The binder covers a patch of an amidinotransferase made mostly of helices, with a short stretch of strand and some loops alongside. Arginines crowd this surface, mixed with a few acidic and neutral side chains.

The target sequence: MNDIWGLEPSARSEYGSLEQALVHEPGDEFNSVVDPDAWNWDGLPRQEKAAKEHRSLVEELESNGVEVLTLEGVTESLAESLFVRDVGFAIGGGIVVGKMVEETRHGEERRLSERMTELGAPIYHTVHGDGGFEAGNMVWIDRDTVAIGRSQTTNAAGIRQVRTVLETFGVEVIEVPIFGSTESTGQTHLALVFSMVAPDLALVYSEAVPPEFLDMLHDRGIETISVPMREQRNRATSTIVVDPGTVLLPSGNHRVRAALTDRGFHVIELSLREIRKAGGGPKGLVLPSSRTVTGE

The starting design, a 77-residue minibinder: MKEEIRKMVKEYNKKDQEGDFDEAEAIARKYVKELKGSISLEELLRIFKEIAKEDPELEDLDWDLDEDLIEFAWEEA

This is the structural model for those sequences.
Amino acid sequence: MNDIWGLEPSARSEYGSLEQALVHEPGDEFNSVVDPDAWNWDGLPRQEKAAKEHRSLVEELESNGVEVLTLEGVTESLAESLFVRDVGFAIGGGIVVGKMVEETRHGEERRLSERMTELGAPIYHTVHGDGGFEAGNMVWIDRDTVAIGRSQTTNAAGIRQVRTVLETFGVEVIEVPIFGSTESTGQTHLALVFSMVAPDLALVYSEAVPPEFLDMLHDRGIETISVPMREQRNRATSTIVVDPGTVLLPSGNHRVRAALTDRGFHVIELSLREIRKAGGGPKGLVLPSSRTVTGE
Amino acid sequence: MKEEIRKMVKEYNKKDQEGDFDEAEAIARKYVKELKGSISLEELLRIFKEIAKEDPELEDLDWDLDEDLIEFAWEEA
Repeated sequence: MNDIWGLEPSARSEYGSLEQALVHEPGDEFNSVVDPDAWNWDGLPRQEKAAKEHRSLVEELESNGVEVLTLEGVTESLAESLFVRDVGFAIGGGIVVGKMVEETRHGEERRLSERMTELGAPIYHTVHGDGGFEAGNMVWIDRDTVAIGRSQTTNAAGIRQVRTVLETFGVEVIEVPIFGSTESTGQTHLALVFSMVAPDLALVYSEAVPPEFLDMLHDRGIETISVPMREQRNRATSTIVVDPGTVLLPSGNHRVRAALTDRGFHVIELSLREIRKAGGGPKGLVLPSSRTVTGE
Repeated sequence: MKEEIRKMVKEYNKKDQEGDFDEAEAIARKYVKELKGSISLEELLRIFKEIAKEDPELEDLDWDLDEDLIEFAWEEA
């Protein structure tokens, strides 16, 4: 039987085994930035070290059984294309493409759409009109529940469009306002301040989210580890679960690392100091295209 | 005292740059444990900052991150 599409992406968990992911190694577009303040970057990443950091992430993903796909074909004006997670998400055998709010990122949507179609993935929806949606604001609570941050990078109209698609898969959307606007602590995207690492365990920069969101997590039996500000600036909340109980964490987050290892996690550390200058963490570097659901 | 701390910082930086993060942390914890009781935390951080600023071999240190490890190790020593 011929497969009309060839790729059947679905990733509706933050903590199931990561099977397949899309990435983009920073290249000429990333290295062309000369004024970090104009891009809200903390400094200029050193080119060779940033590329080495990204390759180390890819090698670690591959050594843990993750099939890595590459975005390719990025135009020279899209310096933040390495943060592929922000551009869309995978569900039900297809892709939903966002609409980037930050003007410097306009056009990343088209490249993701083209690339996923080339790889054989159908597009269910492209956010449009007055909707803004950066998928870095999506964090899966469980297979049937997703939290979506309302922030300067995702508006109510964008959330409404995405909710309509998600509801066809039986997914409930919990809308989470994000407090503050400081990029140094990642308060532009929910996934930079809140991360599920197991069905009953989350990392949270508590100052960035409403108390009622924390109450909702606790009412669901989810323990929260509070991330201190210093480690939040080093993106300690931006984790990638590669397999249940195995978590990628940026190096130098000693308190979060200890909290995870005390709970029996295998923690894999990567140096991401150069890439961090551009504002993101490891979670933003990886668009999960296939991930298992816990309990399967 | 300063030259002993410089040795520790260089050993730490080498392991960190090699990706041996567990060993780098162990180095920092060992030296902090040995130094606690001989100097204050404030003095240790001051000396660390001087060494990192003076020494071109240490250009890769992240001031905020590496100082945080010293403070964390101090709390646990």

All structures and outcomes here are computed by a structure prediction model, so real binding may differ. Each trial is compared with the parent sequence, meaning the best design up to that point.

What happens when the binder's fourth helix takes Phe72 to Pro and Glu75 to Asp?

Prediction: The modelled interaction gets weaker. In the parent, Phe72 rests against target His254 and Arg255, and Glu75 forms a salt bridge with that same arginine. The variant cannot be placed reliably on the target. Proline may disrupt the helix and aspartate has less reach, but their effects cannot be separated.

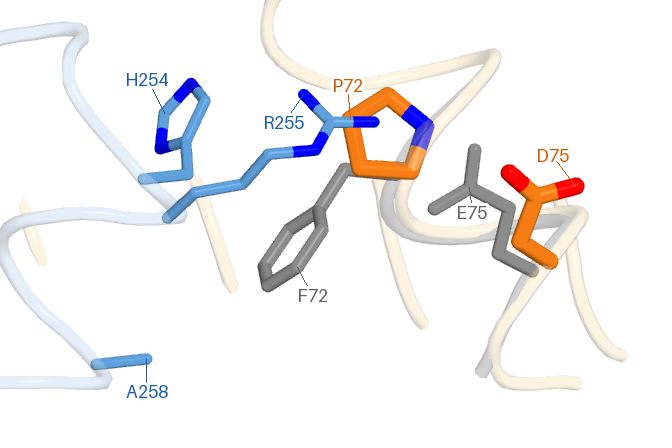
Phe72 to Pro and Glu75 to Asp laid onto the parent's pose, with old side chains gray, new ones orange, and target His254, Arg255 and Ala258 blue. Dashes in these pictures mark polar contacts in a single prediction; the text goes by what most predictions agree on, which may be fewer bonds.

How does the binder fare with Phe48 to Ala and Leu65 to Ala?

Prediction: Predicted affinity falls, and the binding position becomes uncertain. Leu65, in a loop, originally touches target Asn234. Phe48, in the third helix, has no stable target contact, though it may support the binder's fold. Either loss of bulk could be responsible.

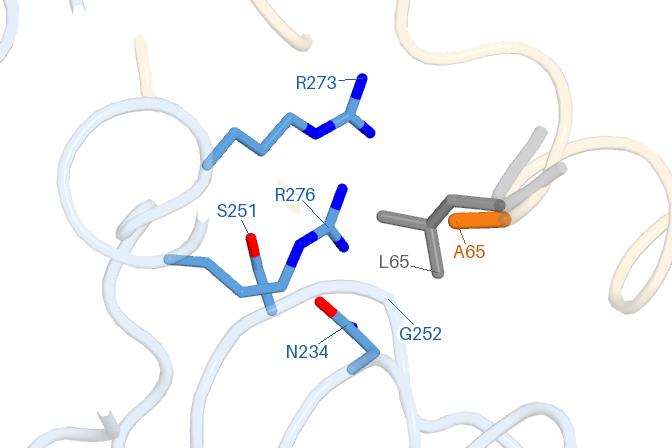
Leu65 to Ala overlaid on the parent's pose, near target Asn234, Ser251 and Arg273.

What about Leu65 to Phe together with Leu69 to Val?

Prediction: Modelled binding weakens, with no dependable arrangement to inspect. The parent's Leu65 meets target Asn234, while Leu69, in the fourth helix, meets target His254. Both replacements are still hydrophobic, which suggests that shape matters at one or both positions.

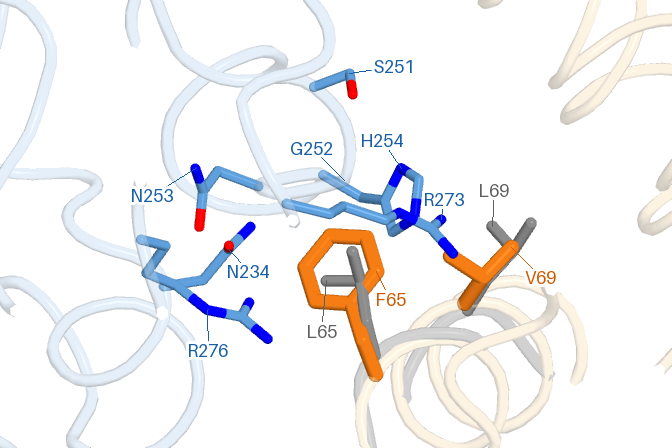
Leu65 to Phe and Leu69 to Val on the parent's pose, near target Asn234 and His254.

What does Asp64 to Phe do in the binder's loop?

Prediction: It lowers predicted affinity. Asp64 has no consistent target partner in this parent, and the variant's placement is unresolved, so the contacts do not explain the result.

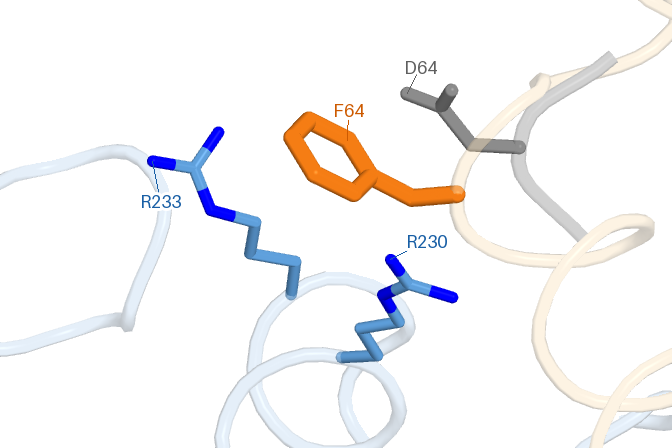
Asp64 to Phe beside target Arg230 and Arg233.

What follows from combining Asp62 to Pro with Phe72 to Gln?

Prediction: The computed interaction is weaker. The loop residue Asp62 starts out against target Arg273 and paired with target Arg276, while Phe72 covers target His254 and Arg255. A charge and an aromatic ring disappear together, and the modelled complex is too uncertain to show which matters more.

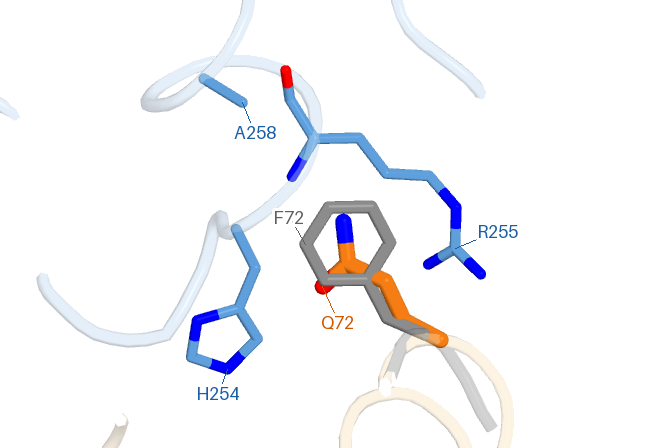
Phe72 to Gln superimposed on the parent's pose, with target His254, Arg255 and Ala258.

How does Phe21 to Lys affect the second helix's part of the interface?

Prediction: Expected affinity drops. The binder's Phe21 ring lies across target Ser251, Glu269, Leu270 and Ser271. Lysine could in principle pair with the glutamate, but no convincing binding mode emerges. A flexible, charged chain is probably a poor stand-in for a broad ring.

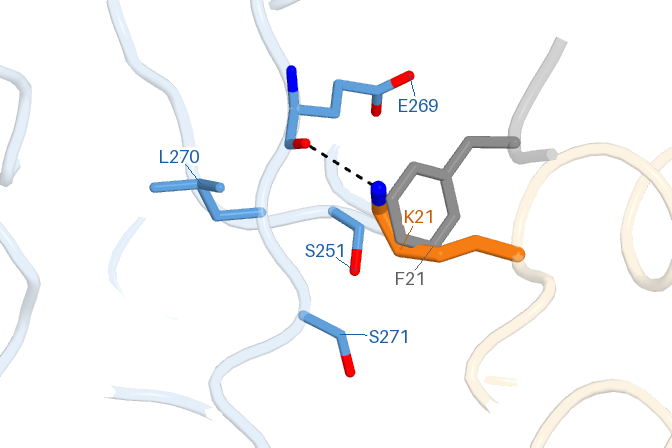
Phe21 to Lys among target Ser251, Glu269, Leu270 and Ser271.

And what of Phe21 to Leu?

Prediction: The modelled interaction weakens here too, and the binder's placement is again unclear. Leucine keeps the hydrophobic character but lacks phenylalanine's flat face, suggesting that hydrophobicity alone is not enough for this patch.

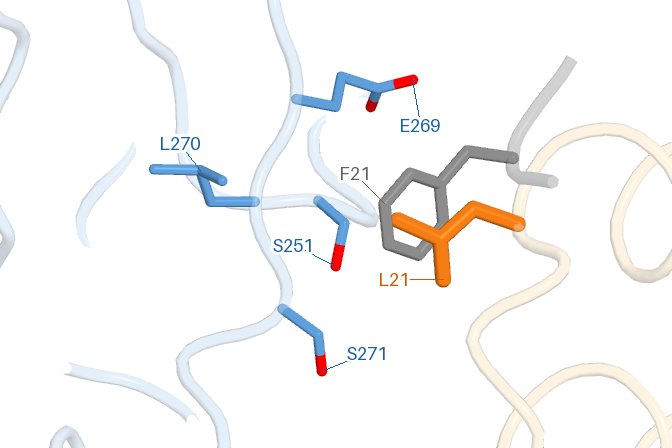
Phe21 to Leu with target Ser251, Glu269, Leu270 and Ser271.

What comes of Asp22 to Gln plus Leu65 to Glu?

Prediction: Predicted affinity rises, and this variant becomes the parent sequence. Asp22, in the second helix, pairs with target Arg257 but sits near the like charge of target Glu269. Neutral Gln22 lies against the arginine and hydrogen bonds to it, presumably without that repulsion.

In the loop, Glu65 trades leucine's contact with target Asn234 for packing against target Gly252 and Arg273 and salt bridges to Arg273 and Arg276. Binder Asp66 loses its own bridge to target Arg273. Either substitution, or both, could account for the gain.

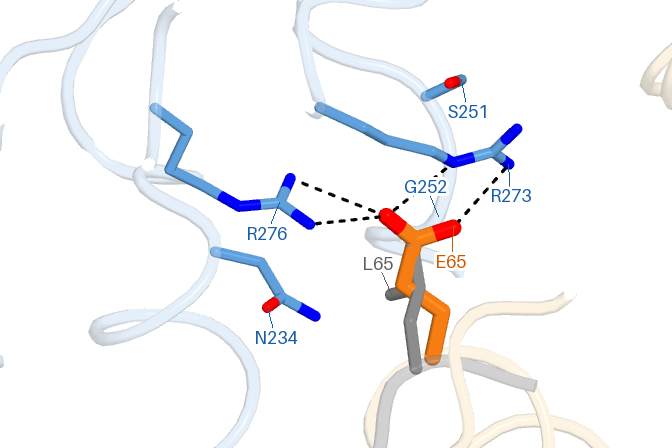
Leu65 to Glu with target Asn234, Gly252, Arg273 and Arg276.

What is the effect of Glu71 to Asp in the fourth helix?

Prediction: Computed affinity falls. The shorter acid retains the salt bridge to target Arg230, while binder Phe72 loses contact with target Ala258. These small shifts offer no clear explanation.

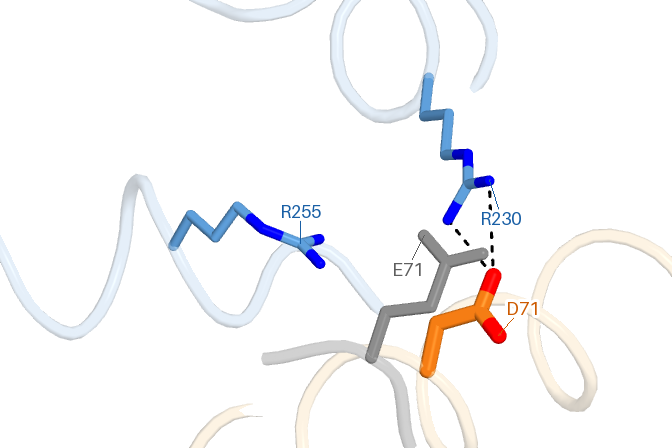
Glu71 to Asp beside target Arg230 and Arg255.

How does the design respond to Gln22 to Met?

Prediction: The modelled interaction gets much weaker. Methionine still lies against target Arg257, but glutamine's hydrogen bond is gone, and binder Phe72 leaves target Ala258. New links from binder Asp60 and Asp66 to target Arg273 do not compensate. Since the side chains are similar in size, the polar tip seems to matter.

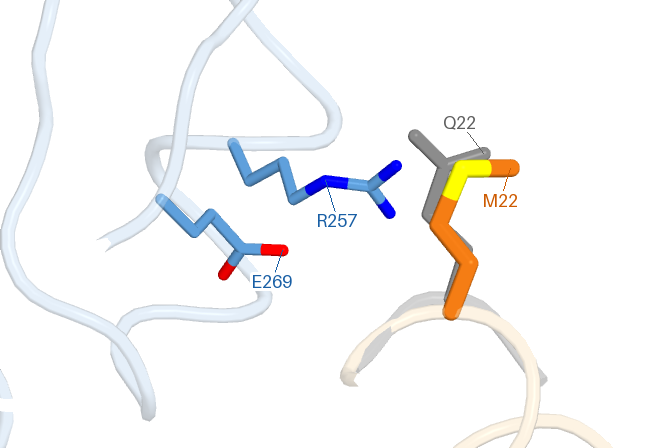
Gln22 to Met next to target Arg257 and Glu269.

What changes with Asp68 to Tyr in the fourth helix?

Prediction: The modelled interaction gets stronger, so Tyr68 joins the parent sequence. Aspartate touches target Arg230 and pairs with Arg255, but lies close to the target's negative Glu231. Tyrosine gives up the salt bridge, hydrogen bonds to that glutamate and spreads over target Arg230, Glu231 and His254. A likely repulsion thus becomes a favorable contact.

Elsewhere, binder Glu59 gains a bridge to target Arg46, and binder Asp60 and Asp62 gain links to target Arg273, although Phe72 loses touch with target Ala258.

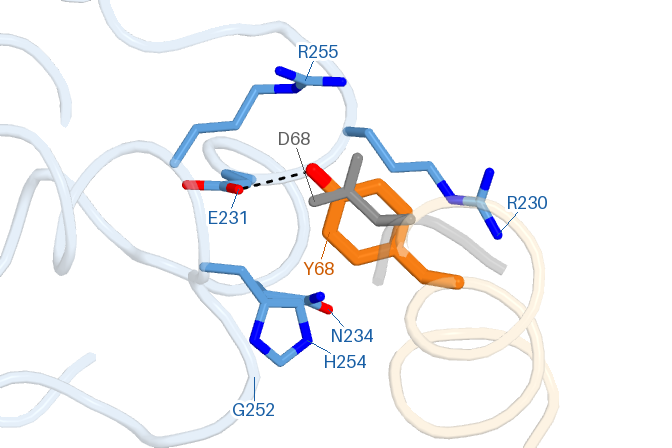
Asp68 to Tyr among target Arg230, Glu231, His254 and Arg255.

What does the neighboring substitution Leu69 to Lys bring?

Prediction: Expected affinity declines. Where leucine leans on target His254, lysine contacts target Gly252 and puts a positive charge near target Arg273, probably causing repulsion. Other contacts vanish as well, including the salt bridge from binder Asp62 to that arginine.

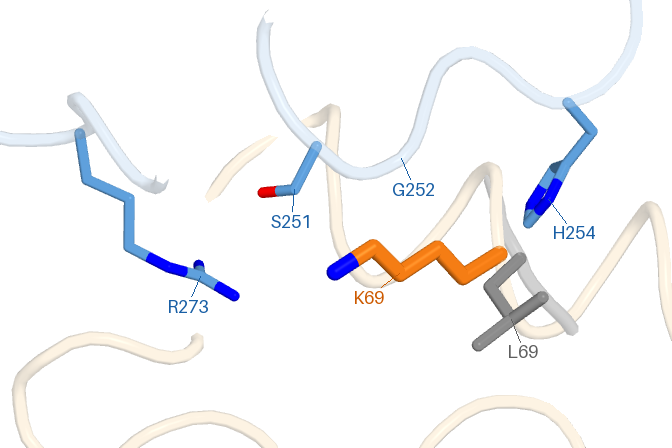
Leu69 to Lys with target Gly252, His254 and Arg273.

How does the loop take Asp64 to Pro?

Prediction: Binding is predicted to weaken. In the current parent, Asp64 has a salt bridge to target Arg233 and a backbone hydrogen bond to target Asn234. Proline keeps neither. Binder Asp60 and Asp62 also lose links to target Arg273, suggesting that the rigid residue reshapes the loop.

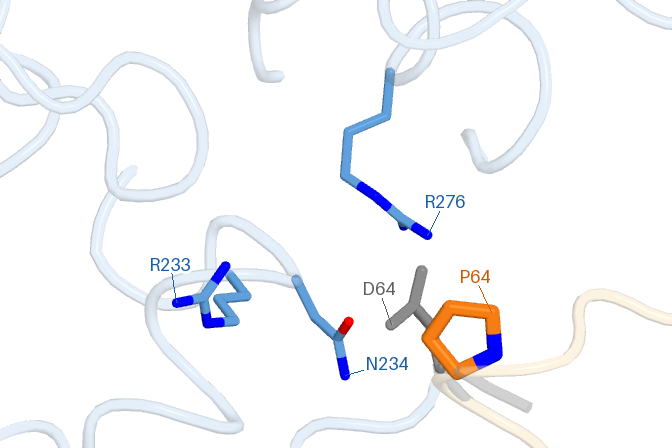
Asp64 to Pro near target Arg233, Asn234 and Arg276.

What if Phe21 to His is paired with Glu71 to Asp?

Prediction: Predicted affinity falls sharply. His21 keeps much of the old ring's footprint but misses target Leu270, and this time Asp71 loses the bridge to target Arg230. Glu71 to Asp is unfavorable by itself in an earlier parent, so histidine cannot be assigned the whole loss.

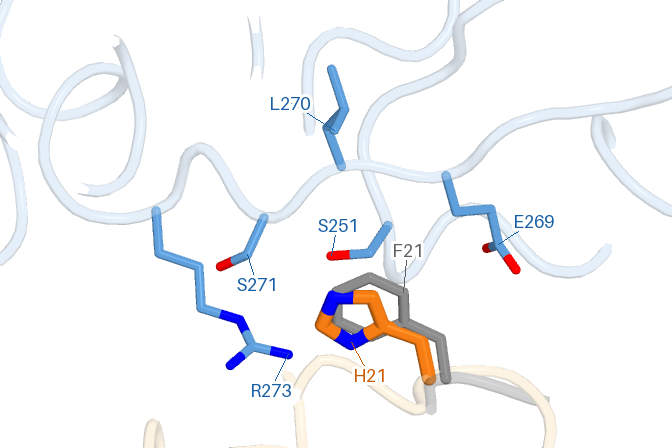
Phe21 to His beside target Ser251, Glu269, Leu270 and Ser271.

What does Asp64 to Phe do in the current parent sequence?

Prediction: Computed affinity rises, and the substitution is kept. In place of aspartate's polar bonds, the ring lies against target Arg233, Asn234 and Arg276, while binder Asp62 gains a salt bridge to the last of these. Aromatic faces generally suit arginine's flat, charged end.

The same substitution lowers predicted affinity in the starting design. Plausibly, the intervening changes position the loop so that the ring can reach these partners.

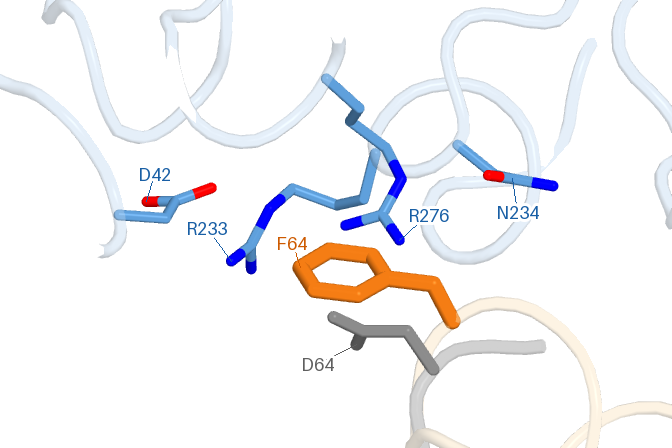
Asp64 to Phe with target Asp42, Arg233, Asn234 and Arg276.

What happens when Glu65 to Leu restores the starting residue?

Prediction: The modelled interaction becomes far weaker. Glu65 hydrogen bonds to target Ser251 and pairs with target Arg273, whereas leucine finds no lasting partner. Binder Asp60 and Asp62 lose bonds to that arginine too, and Trp63 loses its backbone bond to target Arg230. The glutamate appears to anchor the surrounding loop.

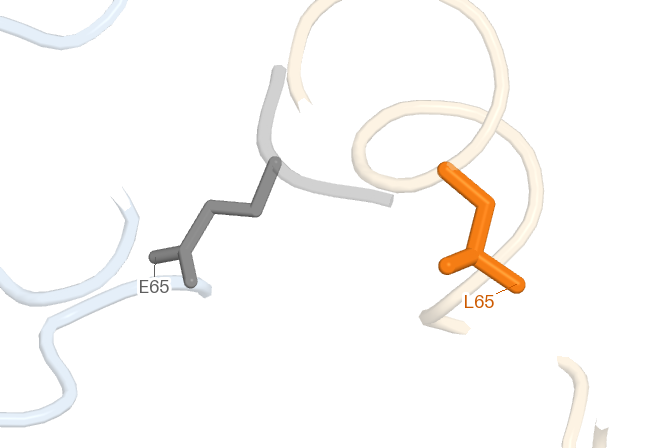
Glu65 to Leu with the parent laid onto the new pose and no target residue near enough to draw.

How does Phe21 to Val compare with the parent?

Prediction: Affinity is expected to fall. Valine only grazes target Glu269, leaving the ring's other partners behind, and binder Leu69 comes off target His254. The short side chain is probably unable to span the patch.

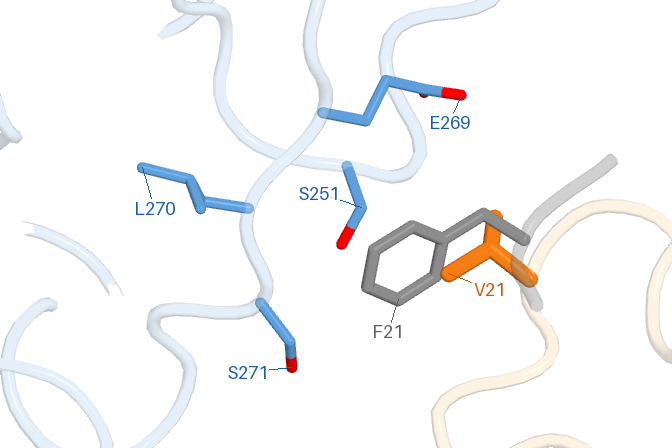
Phe21 to Val facing target Ser251, Glu269, Leu270 and Ser271.

The best design overall carries Asp22 to Gln, Asp64 to Phe, Leu65 to Glu and Asp68 to Tyr. It ranks far above the start in predicted binding, and its interface is modelled with confidence.

Its sequence: MKEEIRKMVKEYNKKDQEGDFQEAEAIARKYVKELKGSISLEELLRIFKEIAKEDPELEDLDWFEDEYLIEFAWEEA

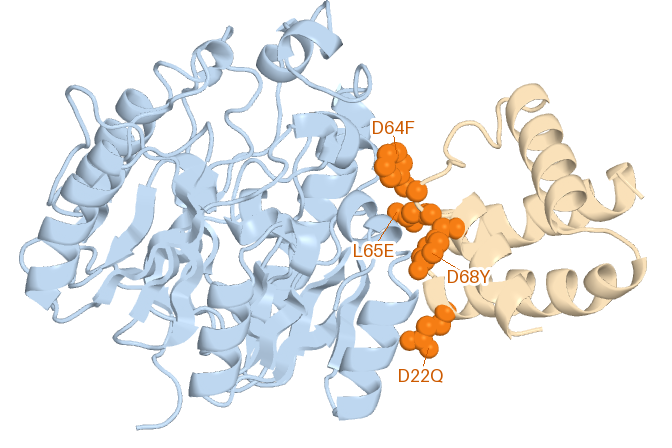
The whole final complex, with the target pale blue, the binder pale orange and side chains that differ from the start shown as orange spheres.

Against this target, the predictions favor acidic side chains facing the arginines, interspersed with aromatic rings. Binder Glu65 is central, joining Asp16, Asp62 and Asp66 around target Arg273. Binder Glu59 and Asp60 meet target Arg46, while Glu71 and Glu75 reach target Arg230 and Arg255, respectively. Where a target glutamate lies close by, the favored residues are neutral and able to hydrogen bond: glutamine at binder position 22 and tyrosine at 68.

For packing, the predictions favor phenylalanine at binder position 21 and leucine at 69, with Phe72 also covering target His254, though it is never varied alone. Phenylalanine at 64 is favored once Gln22, Glu65 and Tyr68 are present. The choices to avoid are smaller or charged replacements for Phe21, nonpolar residues at 22 or 65, a positive charge at 69, a shortened acid at 71 and proline at 64 in the binding loop.